A nanobody against ribosomal protein bL28

The target is bL28 from Myxococcia, a protein of the large ribosomal subunit. The site on it combines an exposed stretch of loop with helices that carry both hydrophobic and charged side chains.

Target sequence: MAKCQLTGKQRLVGNNVSHANNKTKRVQKANIQWKRLWVPEEEKFVRLQVSARAMRTVTRMGLYAFIKKNGLRYKDFGLVGPAN

Starting binder, a nanobody of 121 residues: EVQLVESGGGLVQAGGFLRLSCELRGSTLSLDTVAWFRQAPGKEREFVAGMDDDTLYAEFVKGRFTISRDNAKSTVYLQMSSLKPEDTAIYFCARLKFLIVVGGASAADYWGRGTQVTVSS

Here is the predicted structure of the unmutated complex.
Amino acid sequence: MAKCQLTGKQRLVGNNVSHANNKTKRVQKANIQWKRLWVPEEEKFVRLQVSARAMRTVTRMGLYAFIKKNGLRYKDFGLVGPAN
Amino acid sequence: EVQLVESGGGLVQAGGFLRLSCELRGSTLSLDTVAWFRQAPGKEREFVAGMDDDTLYAEFVKGRFTISRDNAKSTVYLQMSSLKPEDTAIYFCARLKFLIVVGGASAADYWGRGTQVTVSS
């Protein structure tokens, strides 16, 4: 049960950061995990801020089905949605 | 039945600190997805911070807040620092079906009653 890493390849960043000696950490930047996802229904990529666990569900169902099942709004994901 | 009980809100000066607490009753915190939202007057509830195995923060947080949990106490915390007047809102704890920042309020199946945070300059 693996965790989705930030944008897929963020593991690489850890080596240098793990040795920082600054006691206060200058910037406590929010760790925003943006993931790209191809949405076949609209033939475009969208970006999501989701956890690794949530992304596995989205990937298995497809984003359109995920939005419908969970009562979400397509426009919040940069999508038009099904014809209405 | 799942209940979420927030506490720790109050009035603070700009630049100040608060720690909000959210006690989860009727469920197992280590398995749940919990998040903090806030709602200022005339605005929609917006995601602040949340956690499952990962932690996510809204962009406006900019490192000022830290979410954490103590599974033995079934409690999730939001440590708030460098508070600004625009952080004034009612802060809600919620259990989510999944952790997503945009649209995440629709993912909540249980809400707390909220705790007021007021930041004065």

Numbering is sequential along each chain and follows no antibody scheme. All structures here, and all gains, losses and neutral effects, are computed rather than measured.

In the starting model, CDR3 residues Leu99 and Val101 pair backbone to backbone with target Ser51 and Gln49. Binder Phe98 lies against target Phe66, Asn70 and Leu72, and binder Ile100 against target Val50 and Phe77. CDR2 meets the target from Val50 to Arg53.

The first candidate changes binder Asp54, in CDR2, to Thr. Our calculations indicate that this disfavors complex formation. Asp rests against target Ser51 and hydrogen bonds to the backbone of Ala52, whereas Thr only grazes them. The binder shifts, and its salt bridge to target Arg53 passes from Asp53 to Asp52. Binder Thr33 and Leu56 gain contacts, but these apparently do not compensate.

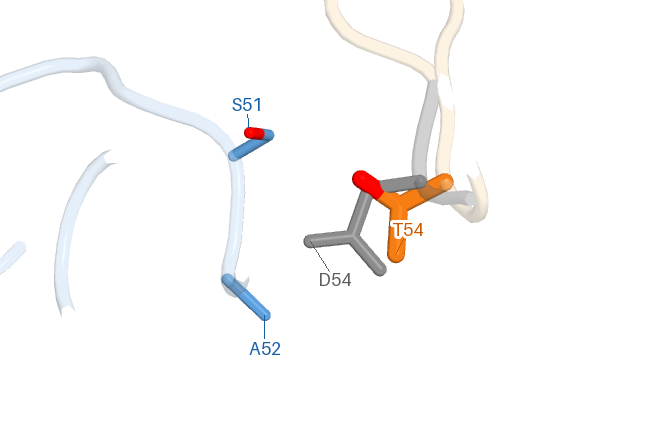
Binder Asp54 (gray) to Thr (orange), with target Ser51 and Ala52 in blue and the old binder overlaid on the new pose. Only one of the repeated predictions is pictured each time, with dashes for its possible hydrogen bonds; the text goes by what most predictions agree on, which may be fewer bonds.

The predicted verdict on binder Val102 to Asn, in CDR3, is essentially unchanged binding. Val leans on target Asp76, while Asn hydrogen bonds to the backbones of target Arg47, Gln49 and Asp76 and touches Phe77. The new bonds may only repay the cost of taking an amide out of water. Val stays.

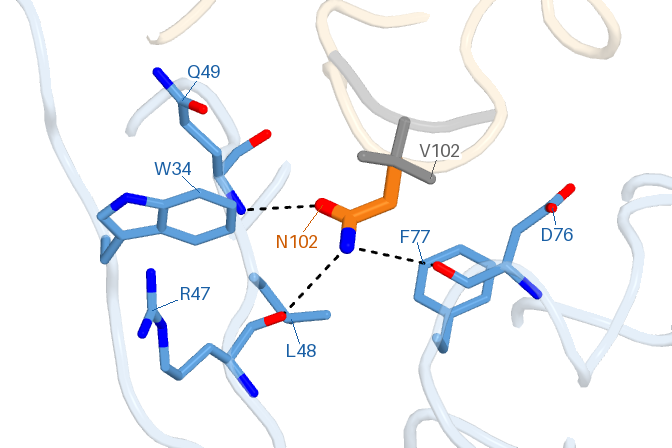
Binder Val102 to Asn, with target Arg47, Gln49, Asp76 and Phe77.

When binder Asp54 to Leu is introduced, the modelled complex is much weaker. Leu has roughly the shape of Asp, but its side chain cannot hydrogen bond, and it scarcely reaches target Ala52. The salt bridge from binder Asp53 to target Arg53 also disappears, suggesting that Asp54 helps position its neighbor.

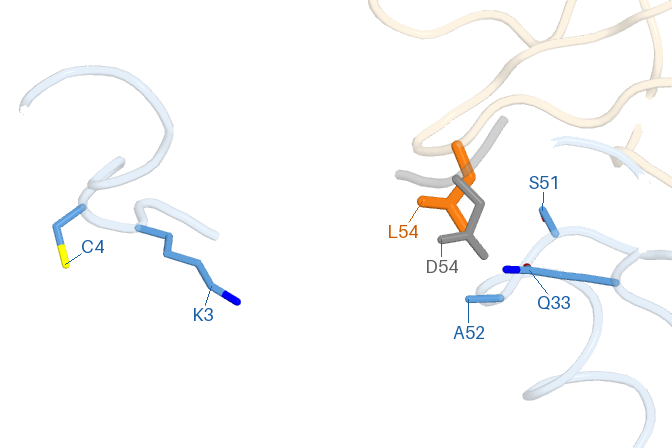
Binder Asp54 to Leu, with target Gln33, Ser51 and Ala52.

The thing to know about binder Ile100 to Tyr, in CDR3, is that it is predicted to weaken the interaction. Tyr keeps the contacts with target Val50 and Phe77 and adds Leu72. Despite that reach, a rigid ring with a polar tip probably fits this hydrophobic patch less well than compact Ile.

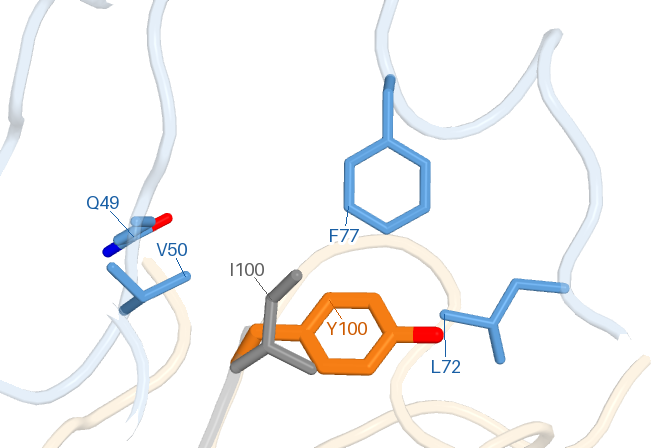
Binder Ile100 to Tyr, with target Val50, Leu72 and Phe77.

The variant with binder Asp54 to Gly is expected to bind worse. With no side chain, the position loses its hold on target Ser51 and Ala52, and the binder moves. New contacts, from binder Leu56 to target Gln49 and binder Glu59 to target Trp34, seem a poor exchange.

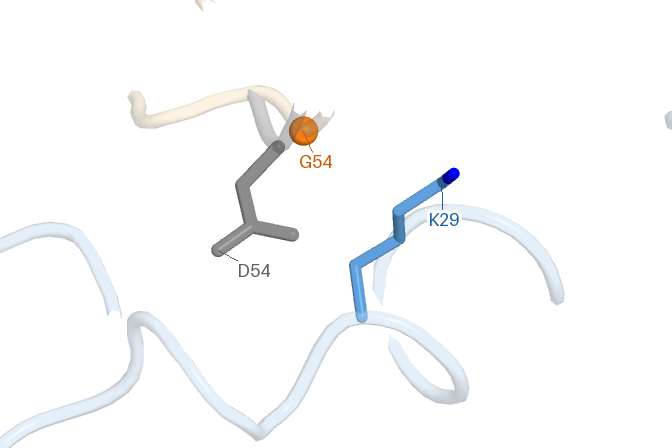
Binder Asp54 to Gly, with target Lys29 and the old binder overlaid on the new pose.

Our calculations indicate that binder Ser106 to Arg, in CDR3, favors complex formation. Ser only brushes target Asn70, Gly71 and Leu72. The longer Arg hydrogen bonds to the backbone of target Gly71 and lies along Leu72 and Arg73, which apparently outweighs bringing two positive charges together. This becomes the best design so far, and Arg106 is carried forward.

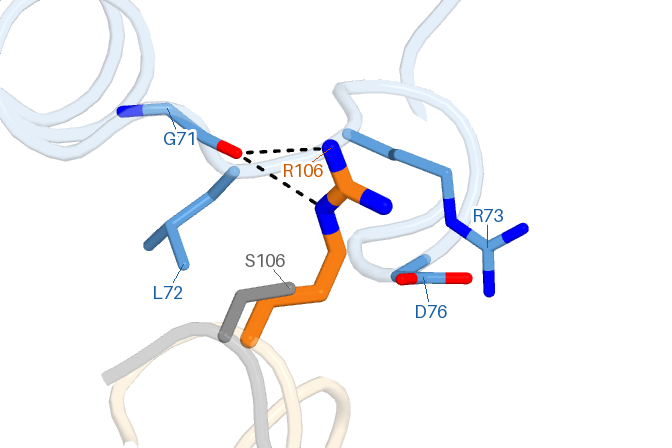
Binder Ser106 to Arg, with target Gly71, Leu72 and Arg73.

The computed verdict on binder Leu56 to Gln, in CDR2, is greatly reduced binding. Leu sits against target Gln33 and Val50. With Gln the binder cannot be placed reliably, so its new contacts are unknown. A polar amide may be a poor cover for the target's valine.

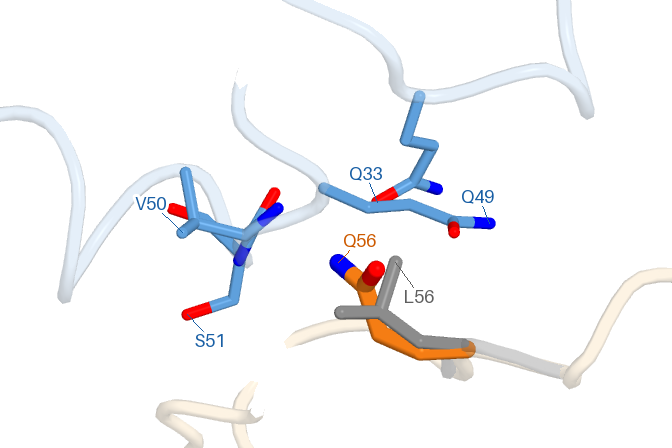
Binder Leu56 to Gln, overlaid on the earlier pose, with target Gln33 and Val50.

When binder Ile100 to Trp is introduced, the predicted complex is much weaker. Trp adds target Phe66 to the existing contacts with Val50 and Phe77, while binder Phe98 leaves target Leu72 for Ala54 and Thr57. As with Tyr, the likely difficulty is accommodating a large ring.

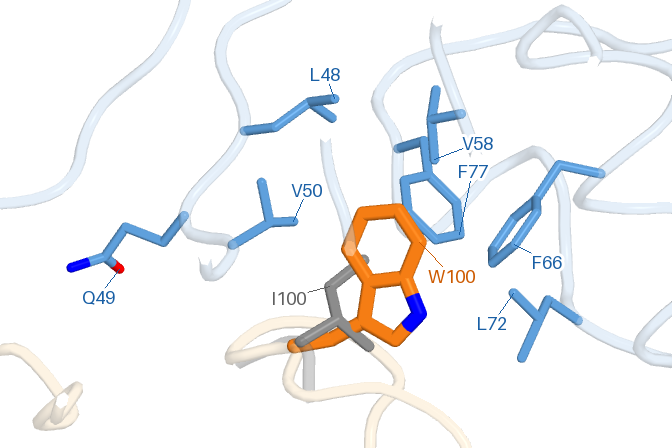
Binder Ile100 to Trp, with target Val50, Phe66, Leu72 and Phe77.

The thing to know about binder Asp54 to Gly, now alongside Arg106, is that it sharply weakens the computed interaction. Again the contact with target Ser51 and the hydrogen bond to Ala52 vanish, and the binder shifts. The added grip in CDR3 does not appear to replace this CDR2 anchor.

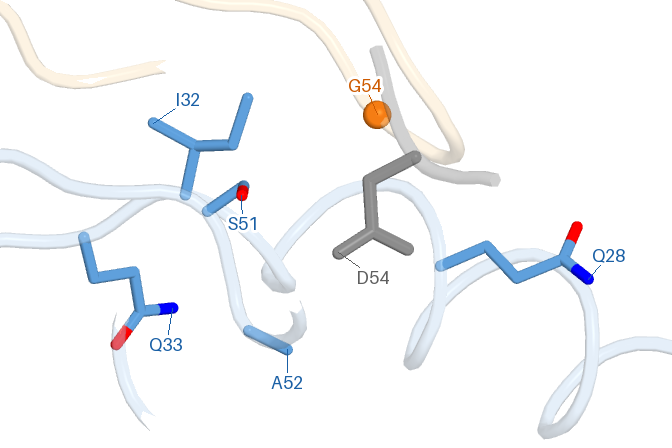
Binder Asp54 to Gly, with target Gln33, Ser51 and Ala52.

The variant with binder Ala107 to Leu, in CDR3, is predicted to bind better. Ala makes no lasting contact, but Leu reaches target Asn70 and Leu72. Binder Phe98 gives up those same residues and settles against target Ala54 and Thr57, while binder Ile100 trades target Phe77 for Phe66. The gain plausibly comes from covering more of the helical surface with nonpolar side chains. Leu107 joins Arg106 in the best design so far.

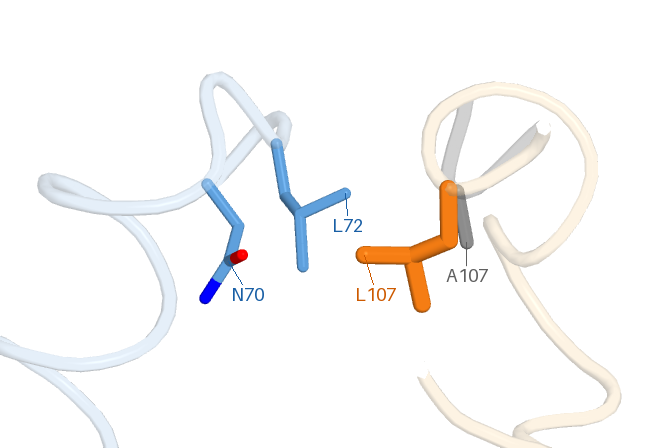
Binder Ala107 to Leu, with target Asn70 and Leu72.

Our calculations indicate that binder Thr55 to Ile, in CDR2, is about neutral toward complex formation. Neither residue holds a contact with the target, so the extra hydrophobic surface presumably has nothing to cover. Thr stays.

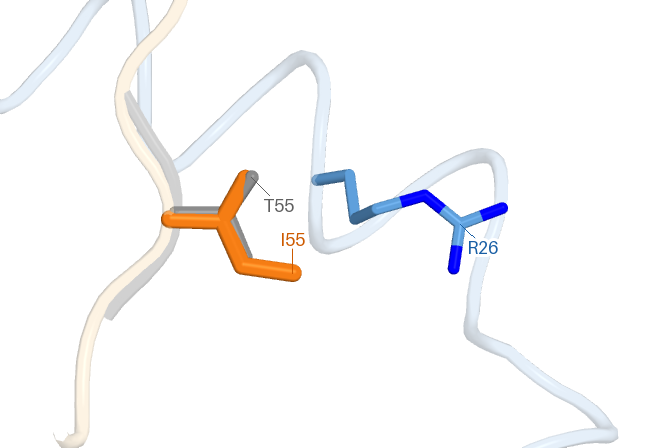
Binder Thr55 to Ile, with target Arg26 and the old binder overlaid on the new pose.

The predicted verdict on binder Val102 to Pro is reduced binding. The position's contact moves from target Asp76 to Phe77, which by itself does not explain the loss. Pro restricts the backbone and may strain the loop beside binder Val101, which pairs with target Gln49.

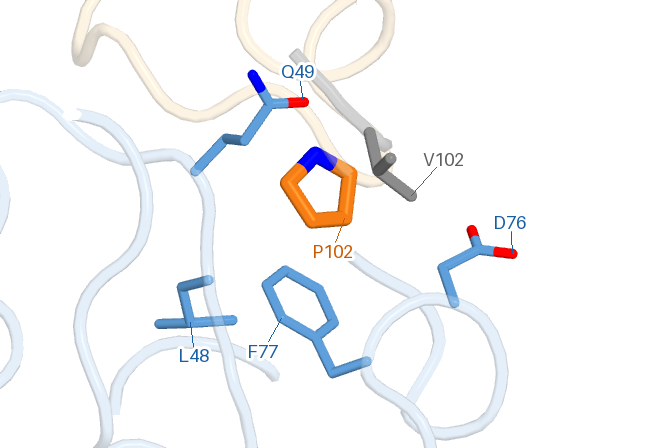
Binder Val102 to Pro, with target Gln49, Asp76 and Phe77.

When binder Asp32 to Asn is introduced in CDR1, the modelled complex is about as tight as before. Neither side chain engages the target steadily. The binder shifts and its Asp53 loses the salt bridge to target Arg53, suggesting that this bridge is not decisive alone. The substitution is not kept.

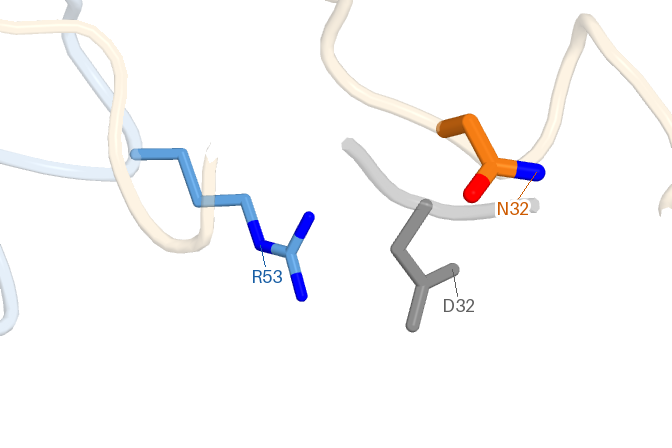
Binder Asp32 to Asn, with target Arg53.

The thing to know about binder Leu56 to Ile is that it leaves the predicted interaction much as it is. Ile still covers target Val50 and also meets Ile32 and Gln49, while binder Arg106 loses its hydrogen bond to target Gly71. These effects may cancel, and Leu stays.

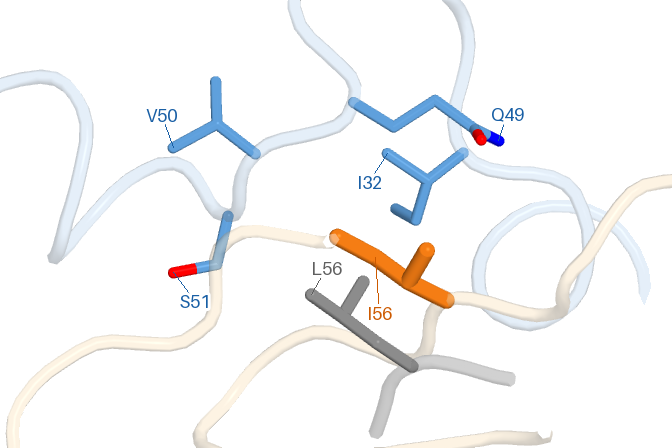
Binder Leu56 to Ile, with target Ile32, Gln49 and Val50.

The variant with binder Ile100 to Gln is expected to bind far worse. Ile nestles against target Val50 and Phe66, whereas Gln yields no trustworthy arrangement of the complex. Burying an amide among these nonpolar groups is probably costly.

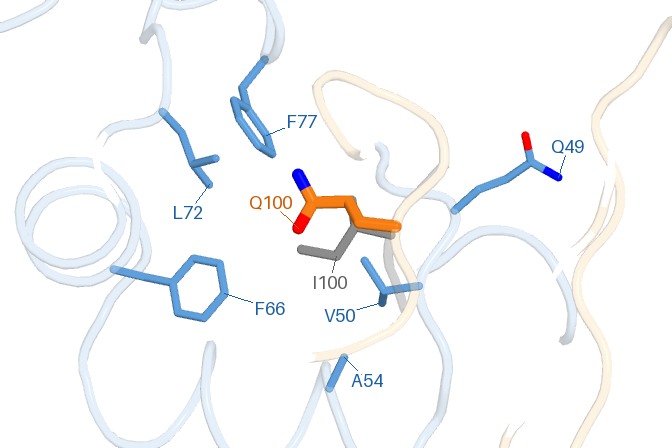
Binder Ile100 to Gln, overlaid on the earlier pose, with target Val50, Phe66 and Phe77.

Our calculations indicate that binder Asp53 to Glu, in CDR2, is roughly neutral toward complex formation. Both acids form the salt bridge with target Arg53, whose flexible side chain can presumably absorb the difference in length. Asp stays.

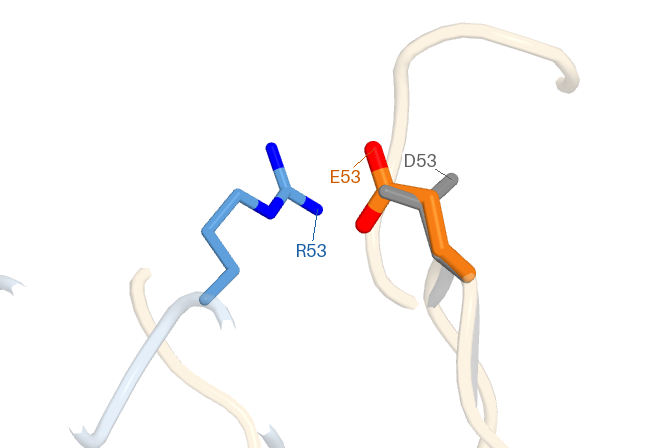
Binder Asp53 to Glu, with target Arg53.

The best design overall combines Ser106 to Arg with Ala107 to Leu. It is predicted to bind far better than the starting nanobody, and its interface is modelled with confidence. That model also shows a salt bridge from binder framework residue Glu44 to target Arg73, and a hydrogen bond from the backbone of binder Tyr57 to target Gln49.

Final sequence: EVQLVESGGGLVQAGGFLRLSCELRGSTLSLDTVAWFRQAPGKEREFVAGMDDDTLYAEFVKGRFTISRDNAKSTVYLQMSSLKPEDTAIYFCARLKFLIVVGGARLADYWGRGTQVTVSS

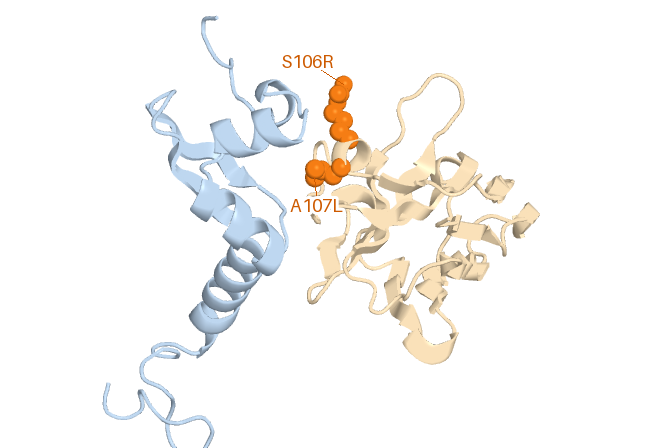
The final complex, with the target pale blue, the binder pale orange, and binder Arg106 and Leu107 as orange spheres.

Against this target, the predictions favor a CDR3 that pairs its backbone with target Gln49 and Ser51 and covers the nearby helices with nonpolar side chains, including Phe98. Binder position 100 does best with compact, aliphatic Ile, while aromatic rings and polar Gln fare worse. The gains come from longer side chains where short ones fall short of the target: Arg106 reaches target Gly71 through Arg73, and Leu107 covers target Asn70 and Leu72.

In CDR2, the predictions favor Asp54, with its hydrogen bond to the backbone of target Ala52, over Thr, Leu or Gly. Binder position 56 suits Leu or Ile against target Val50, and position 53 accepts either acid opposite target Arg53. They argue against Gln at binder position 56 and Pro at 102, and show no benefit from extra hydrogen bonds at 102 or from the substitutions tried at 32 and 55, which lack steady contact with the target.